A proline in a surface loop marked the middle of the binding site on the target, an aminoglycoside phosphotransferase domain-containing protein from Actinomycetota. The binder was an 83-residue miniprotein with two helices and a highly charged tail. All structures and effects described here came from computation, with no experimental measurement.

Target sequence: MDKRSRDEPARTRSADEEPEITLTGGNMNAVVRRGDTVHRTAGPWTPTIHRLLEHLASAGIDCLPRPLGFDERGREVLPYLPGTVPAYPLPRWVWTDRLLAETGALLARIHRASTTFDRSDAVWQLRPHEPDEVICLNDMAPYNMVFDDDHQLSGLIDLDTASPGPRVWDLAYLAYRIVPLSAAEDTGIGPITAEERQRRLQLLAGAYAAAGDQIVIETTDILRATVARLDELADFTADRAAAGAGHVAPHVGIYRRDAQWITQDLLP

Starting binder sequence: LEEVLENFLEQIEIIIEFLEKELKKVLRNADGGDDDEVAKKMKKIIKLYFLFLRSAVHDFEDQLEAAEDDDDDDDDDRYRRRR

The two are predicted to dock like this:
Amino acid sequence: MDKRSRDEPARTRSADEEPEITLTGGNMNAVVRRGDTVHRTAGPWTPTIHRLLEHLASAGIDCLPRPLGFDERGREVLPYLPGTVPAYPLPRWVWTDRLLAETGALLARIHRASTTFDRSDAVWQLRPHEPDEVICLNDMAPYNMVFDDDHQLSGLIDLDTASPGPRVWDLAYLAYRIVPLSAAEDTGIGPITAEERQRRLQLLAGAYAAAGDQIVIETTDILRATVARLDELADFTADRAAAGAGHVAPHVGIYRRDAQWITQDLLP
Amino acid sequence: LEEVLENFLEQIEIIIEFLEKELKKVLRNADGGDDDEVAKKMKKIIKLYFLFLRSAVHDFEDQLEAAEDDDDDDDDDRYRRRR
């Protein structure tokens, strides 16, 4: 008996009965889940991101999908990471000190692993920033985090926006989303004082400094990088809105307001 | 329908811009080198970019089908809040 052709996995009961489930970012190309895999429209950066994912996995970063190549339609194929991506307004377990420390430490480990990534012939969706210290994820945020049933961080998804840059640039965006430095009403954190945001920022920065290459980044430098990052985001988003993506136009005001608020209330 | 077409054309424009940049880079780095190796590199790049173009065309076709079905519903925001 040829067990490969006759065992229960070959019967593929779940694959035959699993519908394609559309996973979408609203203003982005369609994403389809098929059983244990995700199929997404690829871009010129996709081969570079696949090399990066393999590199990070080989360096011991276990929470990222290892790429499975391309399907017959030219879409990238990634493993589906089991779990839940939280929706906004975010639940209270996202705003814990534990998650702040965990994500800060994880980013530091990813940054250390990325320093040995071969950038030869790399193609990046987002422009690199100077100095080239690490590969920034550029979009580490709860909407790219996967949690298990115990609300433990079990995965990160969607590294399409990764590119070289300074550590502080990447930490700034994480801080914007997870401290949060955003003042948006839809975050779900509820009322929060400037003093509590500073405490949470210090915890994040401390966790980052305790892991990876153990680089200390001052919270004032994180805040300044967040303002610069938001200004760049606002400019980029305004350009997209002017080019026909009108649904993103409200985000420009949010980024401008938050940059102004951080400058006035959190920076000395 | 206008949004579907605009997304497709934007995607194609991006692919072509990257392709042009990559091919020009191969020519600049050739510096009077082996023509067979330059051609080989260009063929690899073009083969990869066919993959991206094919993916974009299929996505366009899928979006056209979704526009014909008014009952489409995007209810999983796992990939939201990208730049």

That proline, target Pro44, lay against Ile15 and Phe18 from the binder's first helix and Tyr49 and Phe52 from its second. The second helix continued past target Gly74 and Arg73. Each variant was compared with the parent, the best design up to that point.

## Variant 1: Q11L+R81E

Q11L+R81E was worth a look, because it impaired predicted binding. In the first helix, Gln11 had grazed target Asn29 and Thr41, whereas leucine grazed Met28 and Thr41. In the tail, Arg81 had been near target Asp139 and Tyr143, but glutamate settled against Asn27 as the binder moved. Losing a polar amide or placing a negative charge near an aspartate could each have contributed. The parent was kept.

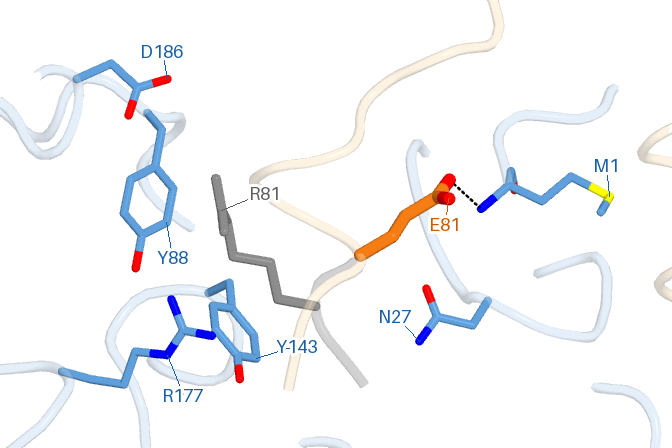
R81E near target Asn27 and Tyr143, with the old side chain in gray, the new one in orange and target residues in blue. In every panel, a dashed line is a polar contact in that particular model; only those that persist from model to model count as bonds in the text.

## Variant 2: H58Y+R83F

Introducing H58Y+R83F gave an improvement in predicted binding. In the second helix, Tyr58 preserved the histidine's packing against target Arg73 and its backbone hydrogen bond to that residue; a larger ring may have covered the arginine better. At the tail's tip, Arg83 had brushed target Leu233 and Phe236, while phenylalanine found no consistent partner. Binder Glu10 also gained a salt bridge to target Arg240. Neither change could be credited alone, and both were carried forward.

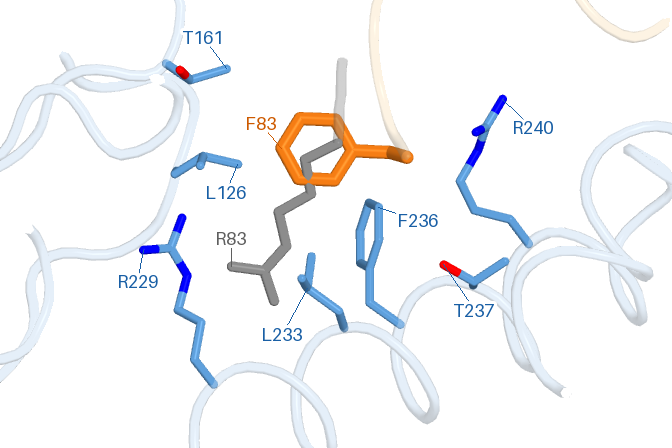
R83F with target Leu233, Phe236 and Arg240.

## Variant 3: E6R+N7Q+F52M

Swapping in E6R+N7Q+F52M left a far weaker predicted binder, which could not be placed reliably on the target. Glu6 had lacked a regular partner, and Asn7 had only skimmed target Met28 and His247. Phe52, however, had covered target Ala42, Gly43, Pro44 and Pro47. Flat aromatic rings suit prolines and exposed backbone, so flexible methionine was the likeliest cause, though it was not tested alone. The variant was discarded.

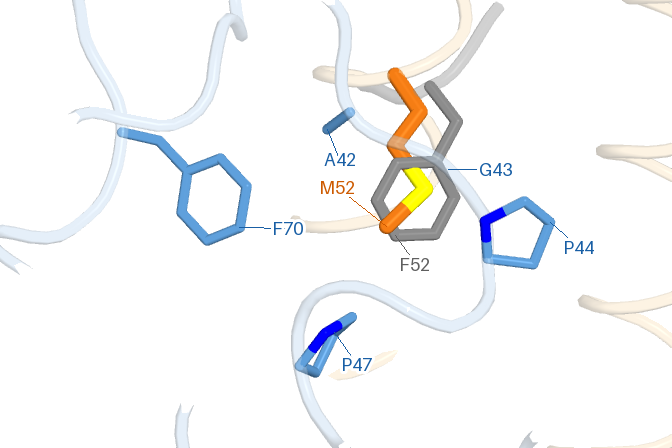
F52M beside target Ala42, Gly43, Pro44 and Pro47.

## Variant 4: E3Q+K25P

E3Q+K25P merited a look, because it severely impaired modelled binding. Glu3 had rested against target His247, but glutamine only brushed Gly244 and Ala245. Lys25 had lightly contacted target Asp121, a contact that proline lost, and the binder repositioned. Proline lacks the backbone amide hydrogen that a helix needs, so distortion of the first helix was a plausible explanation. The parent stood.

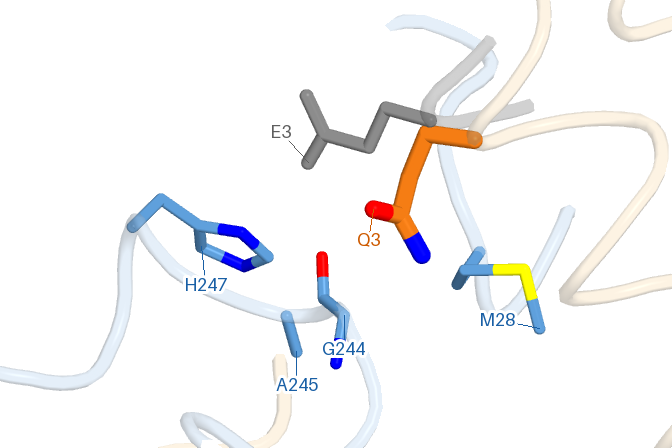
E3Q near target Gly244, Ala245 and His247.

## Variant 5: N7H+F18W

With N7H+F18W came an improvement in computed binding. Where Asn7 had made only glancing contacts, histidine lay against target Met28 and Asn29 and hydrogen-bonded to the latter. Trp18 retained the phenylalanine's contacts with target Pro44 and Val123, but lost Trp45 and Trp124.

As the binder resettled, its Ile14 reached target Pro44 and its Ser55 formed a backbone hydrogen bond with target Arg73. The salt bridge to target Arg240 disappeared, along with the packing of binder Glu22 and Leu48. Histidine's ability to both pack and hydrogen-bond may have helped, as may the new fit. This variant became the parent.

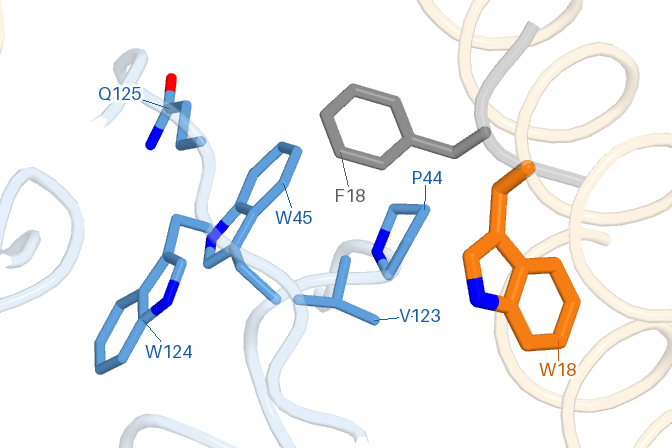
F18W with target Pro44, Trp45, Val123 and Trp124.

## Variant 6: L51N+S55A+Y79E

Substituting L51N+S55A+Y79E made the binder far weaker in prediction, with no credible bound arrangement. Leu51 had covered target Phe70 and Gly74, a surface poorly suited to polar asparagine. Ser55 had sat against Gly74 and hydrogen-bonded to the target backbone at Ala42 and Arg73; alanine had no hydroxyl to offer. Tyr79 had contacted target Val31 and Asp158, the latter a likely source of repulsion for glutamate. These effects could not be separated, and none of the changes was kept.

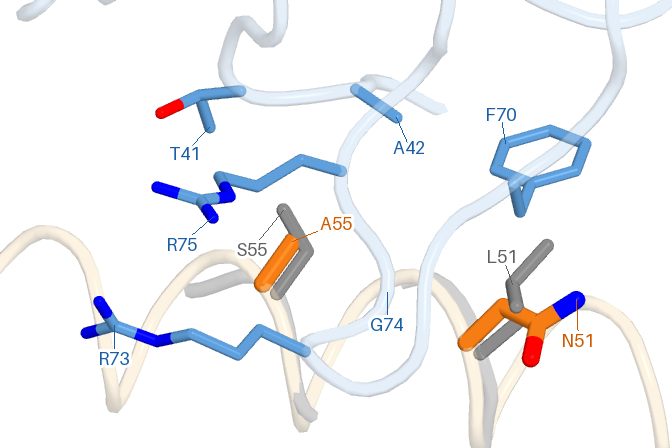
S55A and L51N near target Ala42, Phe70, Arg73 and Gly74.

## Variant 7: L48Y+Y79R

L48Y+Y79R was worth examining, because it hardly moved predicted binding. Tyr48, in the second helix, met target Pro47 more fully than leucine had. Arg79 exchanged the tyrosine's packing against target Val31 and Asp158 for contact with Asn27 and a salt bridge to Asp158. The binder shifted, and these apparently favorable contacts brought no net benefit. The parent remained.

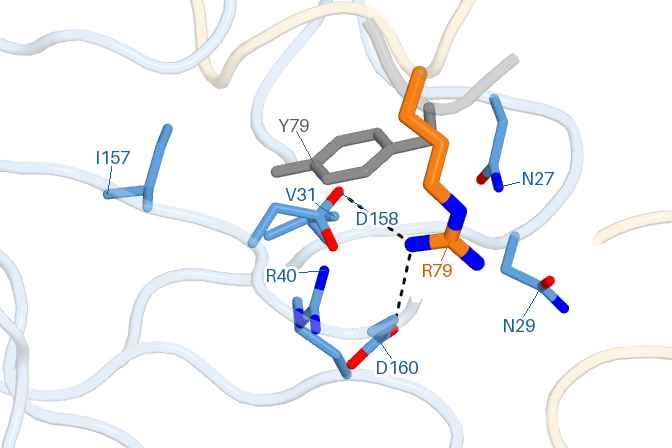
Y79R with target Asn27, Val31 and Asp158.

## Variant 8: D59N+D62E+D73F

Introducing D59N+D62E+D73F brought an improvement in modelled binding. Asp59, in the second helix, had simply rested against target Asn29. Asparagine hydrogen-bonded to Asn29 and to the backbone of target Met28 and Ala30, and also contacted Thr41. An amide can donate hydrogen bonds where a carboxylate cannot, which probably suited this loop.

Glu62 lost the aspartate's salt bridge to target Arg73, and binder position 73 had no lasting contact before or after. Binder Gln11 gained a hydrogen bond to target Asn29 and Tyr58 reached target Arg75, while Gln63 lost its bond to the Met28 backbone. D59N was the most plausible contributor, though not an isolated one. All three changes were carried forward.

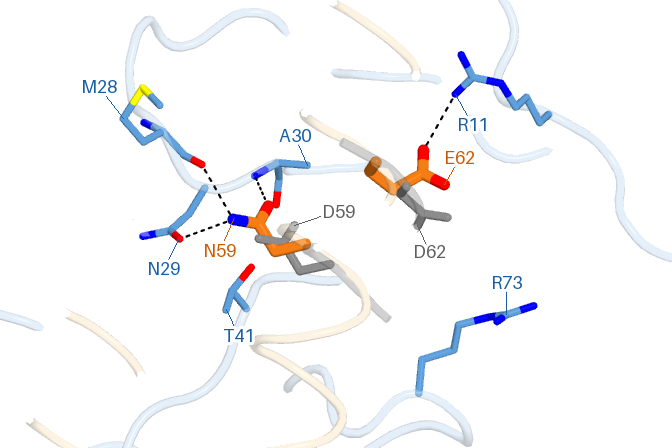
D59N and D62E with target Met28, Asn29, Ala30 and Arg73.

## Variant 9: R54W+Q63K

Swapping in R54W+Q63K left the binder much weaker by prediction. In the second helix, Trp54 kept the arginine's contact with target Arg73 and added a hydrogen bond to the Glu72 backbone. Gln63 had leaned on target Met28; lysine also reached Asn29 and Ala30 and bonded to the Asn27 backbone. The binder moved, its Tyr58 bonded to target Arg75, and its Gln11 lost the bond to Asn29. Crowding around that asparagine was possible, but the contacts did not explain so large a decline. The variant was dropped.

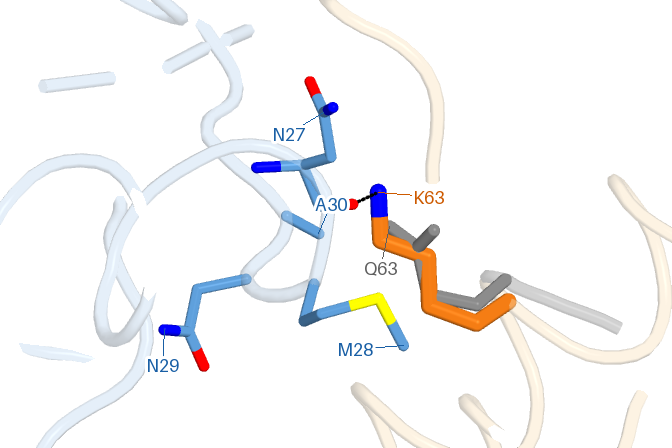
Q63K beside target Asn27, Met28, Asn29 and Ala30.

## Variant 10: E6F+Y79R

E6F+Y79R deserved a look, because it left computed binding about level. Phe6 lay against target Ala243 and Gly244, which glutamate had only skimmed. With the binder repositioned, residue 79 traded a faint contact with target Tyr143 for one with Tyr88. Extra packing at this edge apparently added little, and the parent was retained.

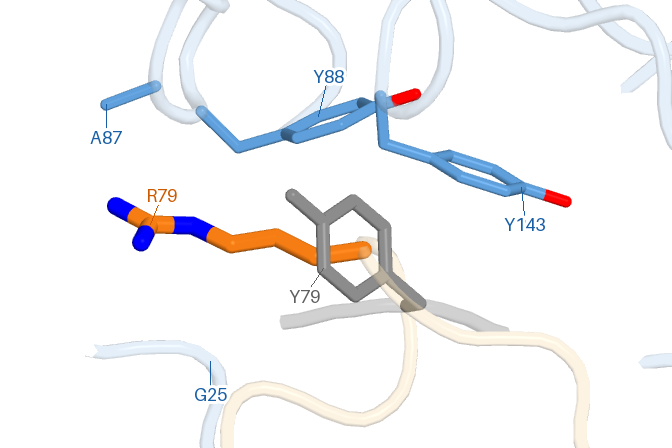
Y79R near target Tyr88 and Tyr143.

## Variant 11: L51I+R78P

Introducing L51I+R78P produced no appreciable shift in predicted binding. Although the binder's placement altered, isoleucine covered target Phe70 and Gly74 as leucine had, suggesting that either hydrophobic shape served. Pro78 lost the arginine's marginal contact with target Thr24. Neither change was adopted.

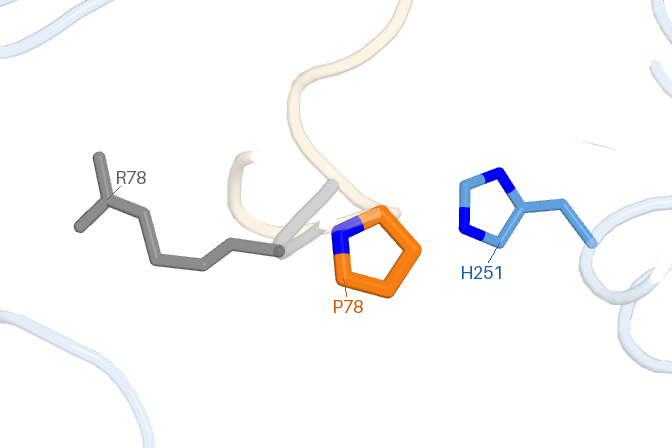
R78P with target His251, the old binder overlaid on the new pose.

## Variant 12: D76P+Y79R

Substituting D76P+Y79R gave a binder predicted to be about equally good. Position 76 had no regular partner as aspartate or proline, while Arg79 met target Tyr143 more closely than tyrosine had. The binder shifted, its Glu10 pairing with target Arg240 and its Phe83 reaching target Leu233. Arg79's ever-changing partners suggested a mobile tail. The parent was unchanged.

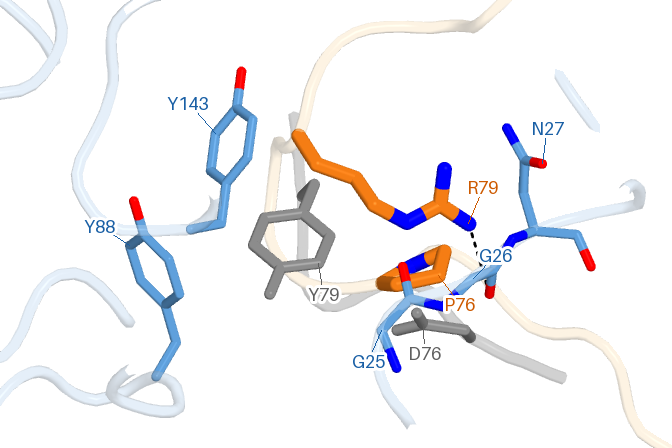
Y79R and D76P near target Asn27, Tyr88 and Tyr143.

## Variant 13: E3P+D74G

E3P+D74G was worth a look, because it scarcely moved modelled binding. Pro3 gave up the glutamate's packing and hydrogen bond with target His247 and merely brushed Met28. In the tail, glycine exchanged a slight contact with target Arg4 for similar ones with target Lys3 and Gly25. The His247 bond thus seemed dispensable, and proline tolerable at a helix's start, which strengthened the suspicion on K25P in variant 4. The parent was kept.

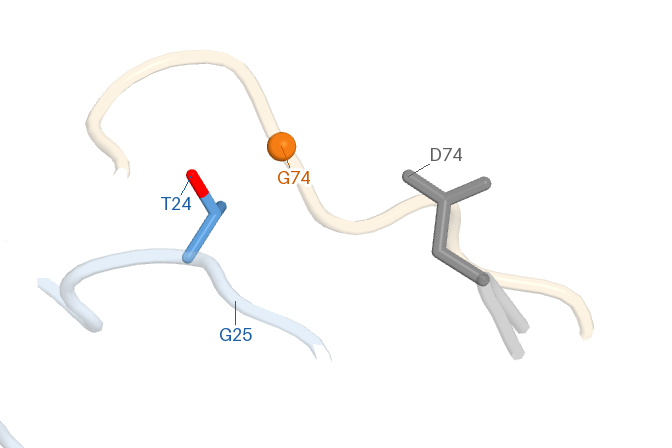
D74G near target Thr24 and Gly25, the old binder overlaid on the new pose.

## Variant 14: W18M+R80T

With W18M+R80T came a decline in predicted binding. Methionine still contacted target Pro44 and Val123, and neither residue at position 80 held the target consistently. As the binder moved, its Ile14 left Pro44, although its Leu48, Tyr49 and Glu10 gained contacts with target Pro47, Pro44 and Arg240, respectively. A broad ring probably seated the first helix better than methionine did. The variant was rejected.

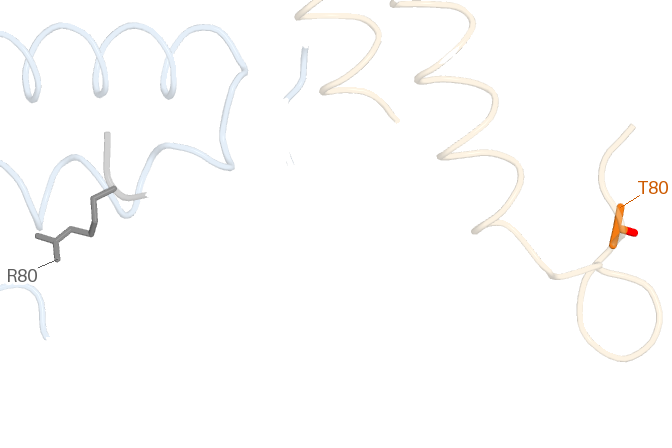
R80T, with the old binder overlaid on the new pose and no target residue near enough to draw.

## The final design

The best design was variant 8, carrying N7H+F18W+H58Y+D59N+D62E+D73F+R83F. Its interface was modelled with confidence, and its predicted binding far exceeded that of the start.

Final sequence: LEEVLEHFLEQIEIIIEWLEKELKKVLRNADGGDDDEVAKKMKKIIKLYFLFLRSAVYNFEEQLEAAEDDDDFDDDDRYRRRF

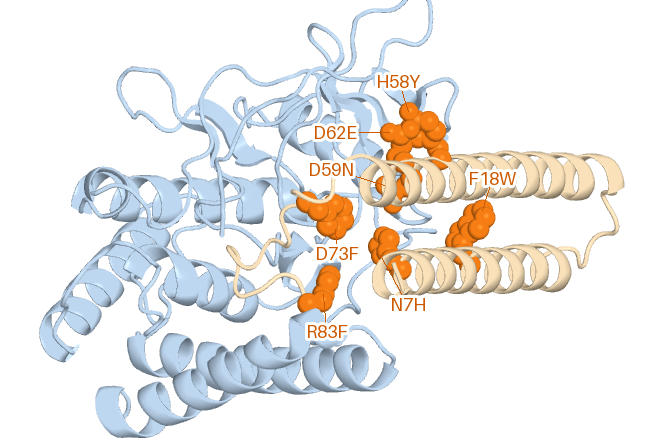
The final complex, with the target in pale blue, the binder in pale orange and side chains that differ from the start as orange spheres.

The predictions favored hydrophobic cover for target Pro44, from binder Ile14, Ile15 and aromatic rings at 18 and 52, with leucine or isoleucine at 51 against target Phe70. Around target Asn29 they favored hydrogen-bonding side chains: binder His7, Gln11 and Asn59. Small, polar Ser55 fitted against the target backbone, and Tyr58 covered target Arg73 and Arg75.

Although no change was tested alone, the predictions argued against methionine at 18 or 52, proline at 25, loss of leucine's hydrophobicity at 51 together with the hydroxyl at 55, and the R54W+Q63K pair. Additional contacts in the tail or at the rim offered little predicted benefit by themselves.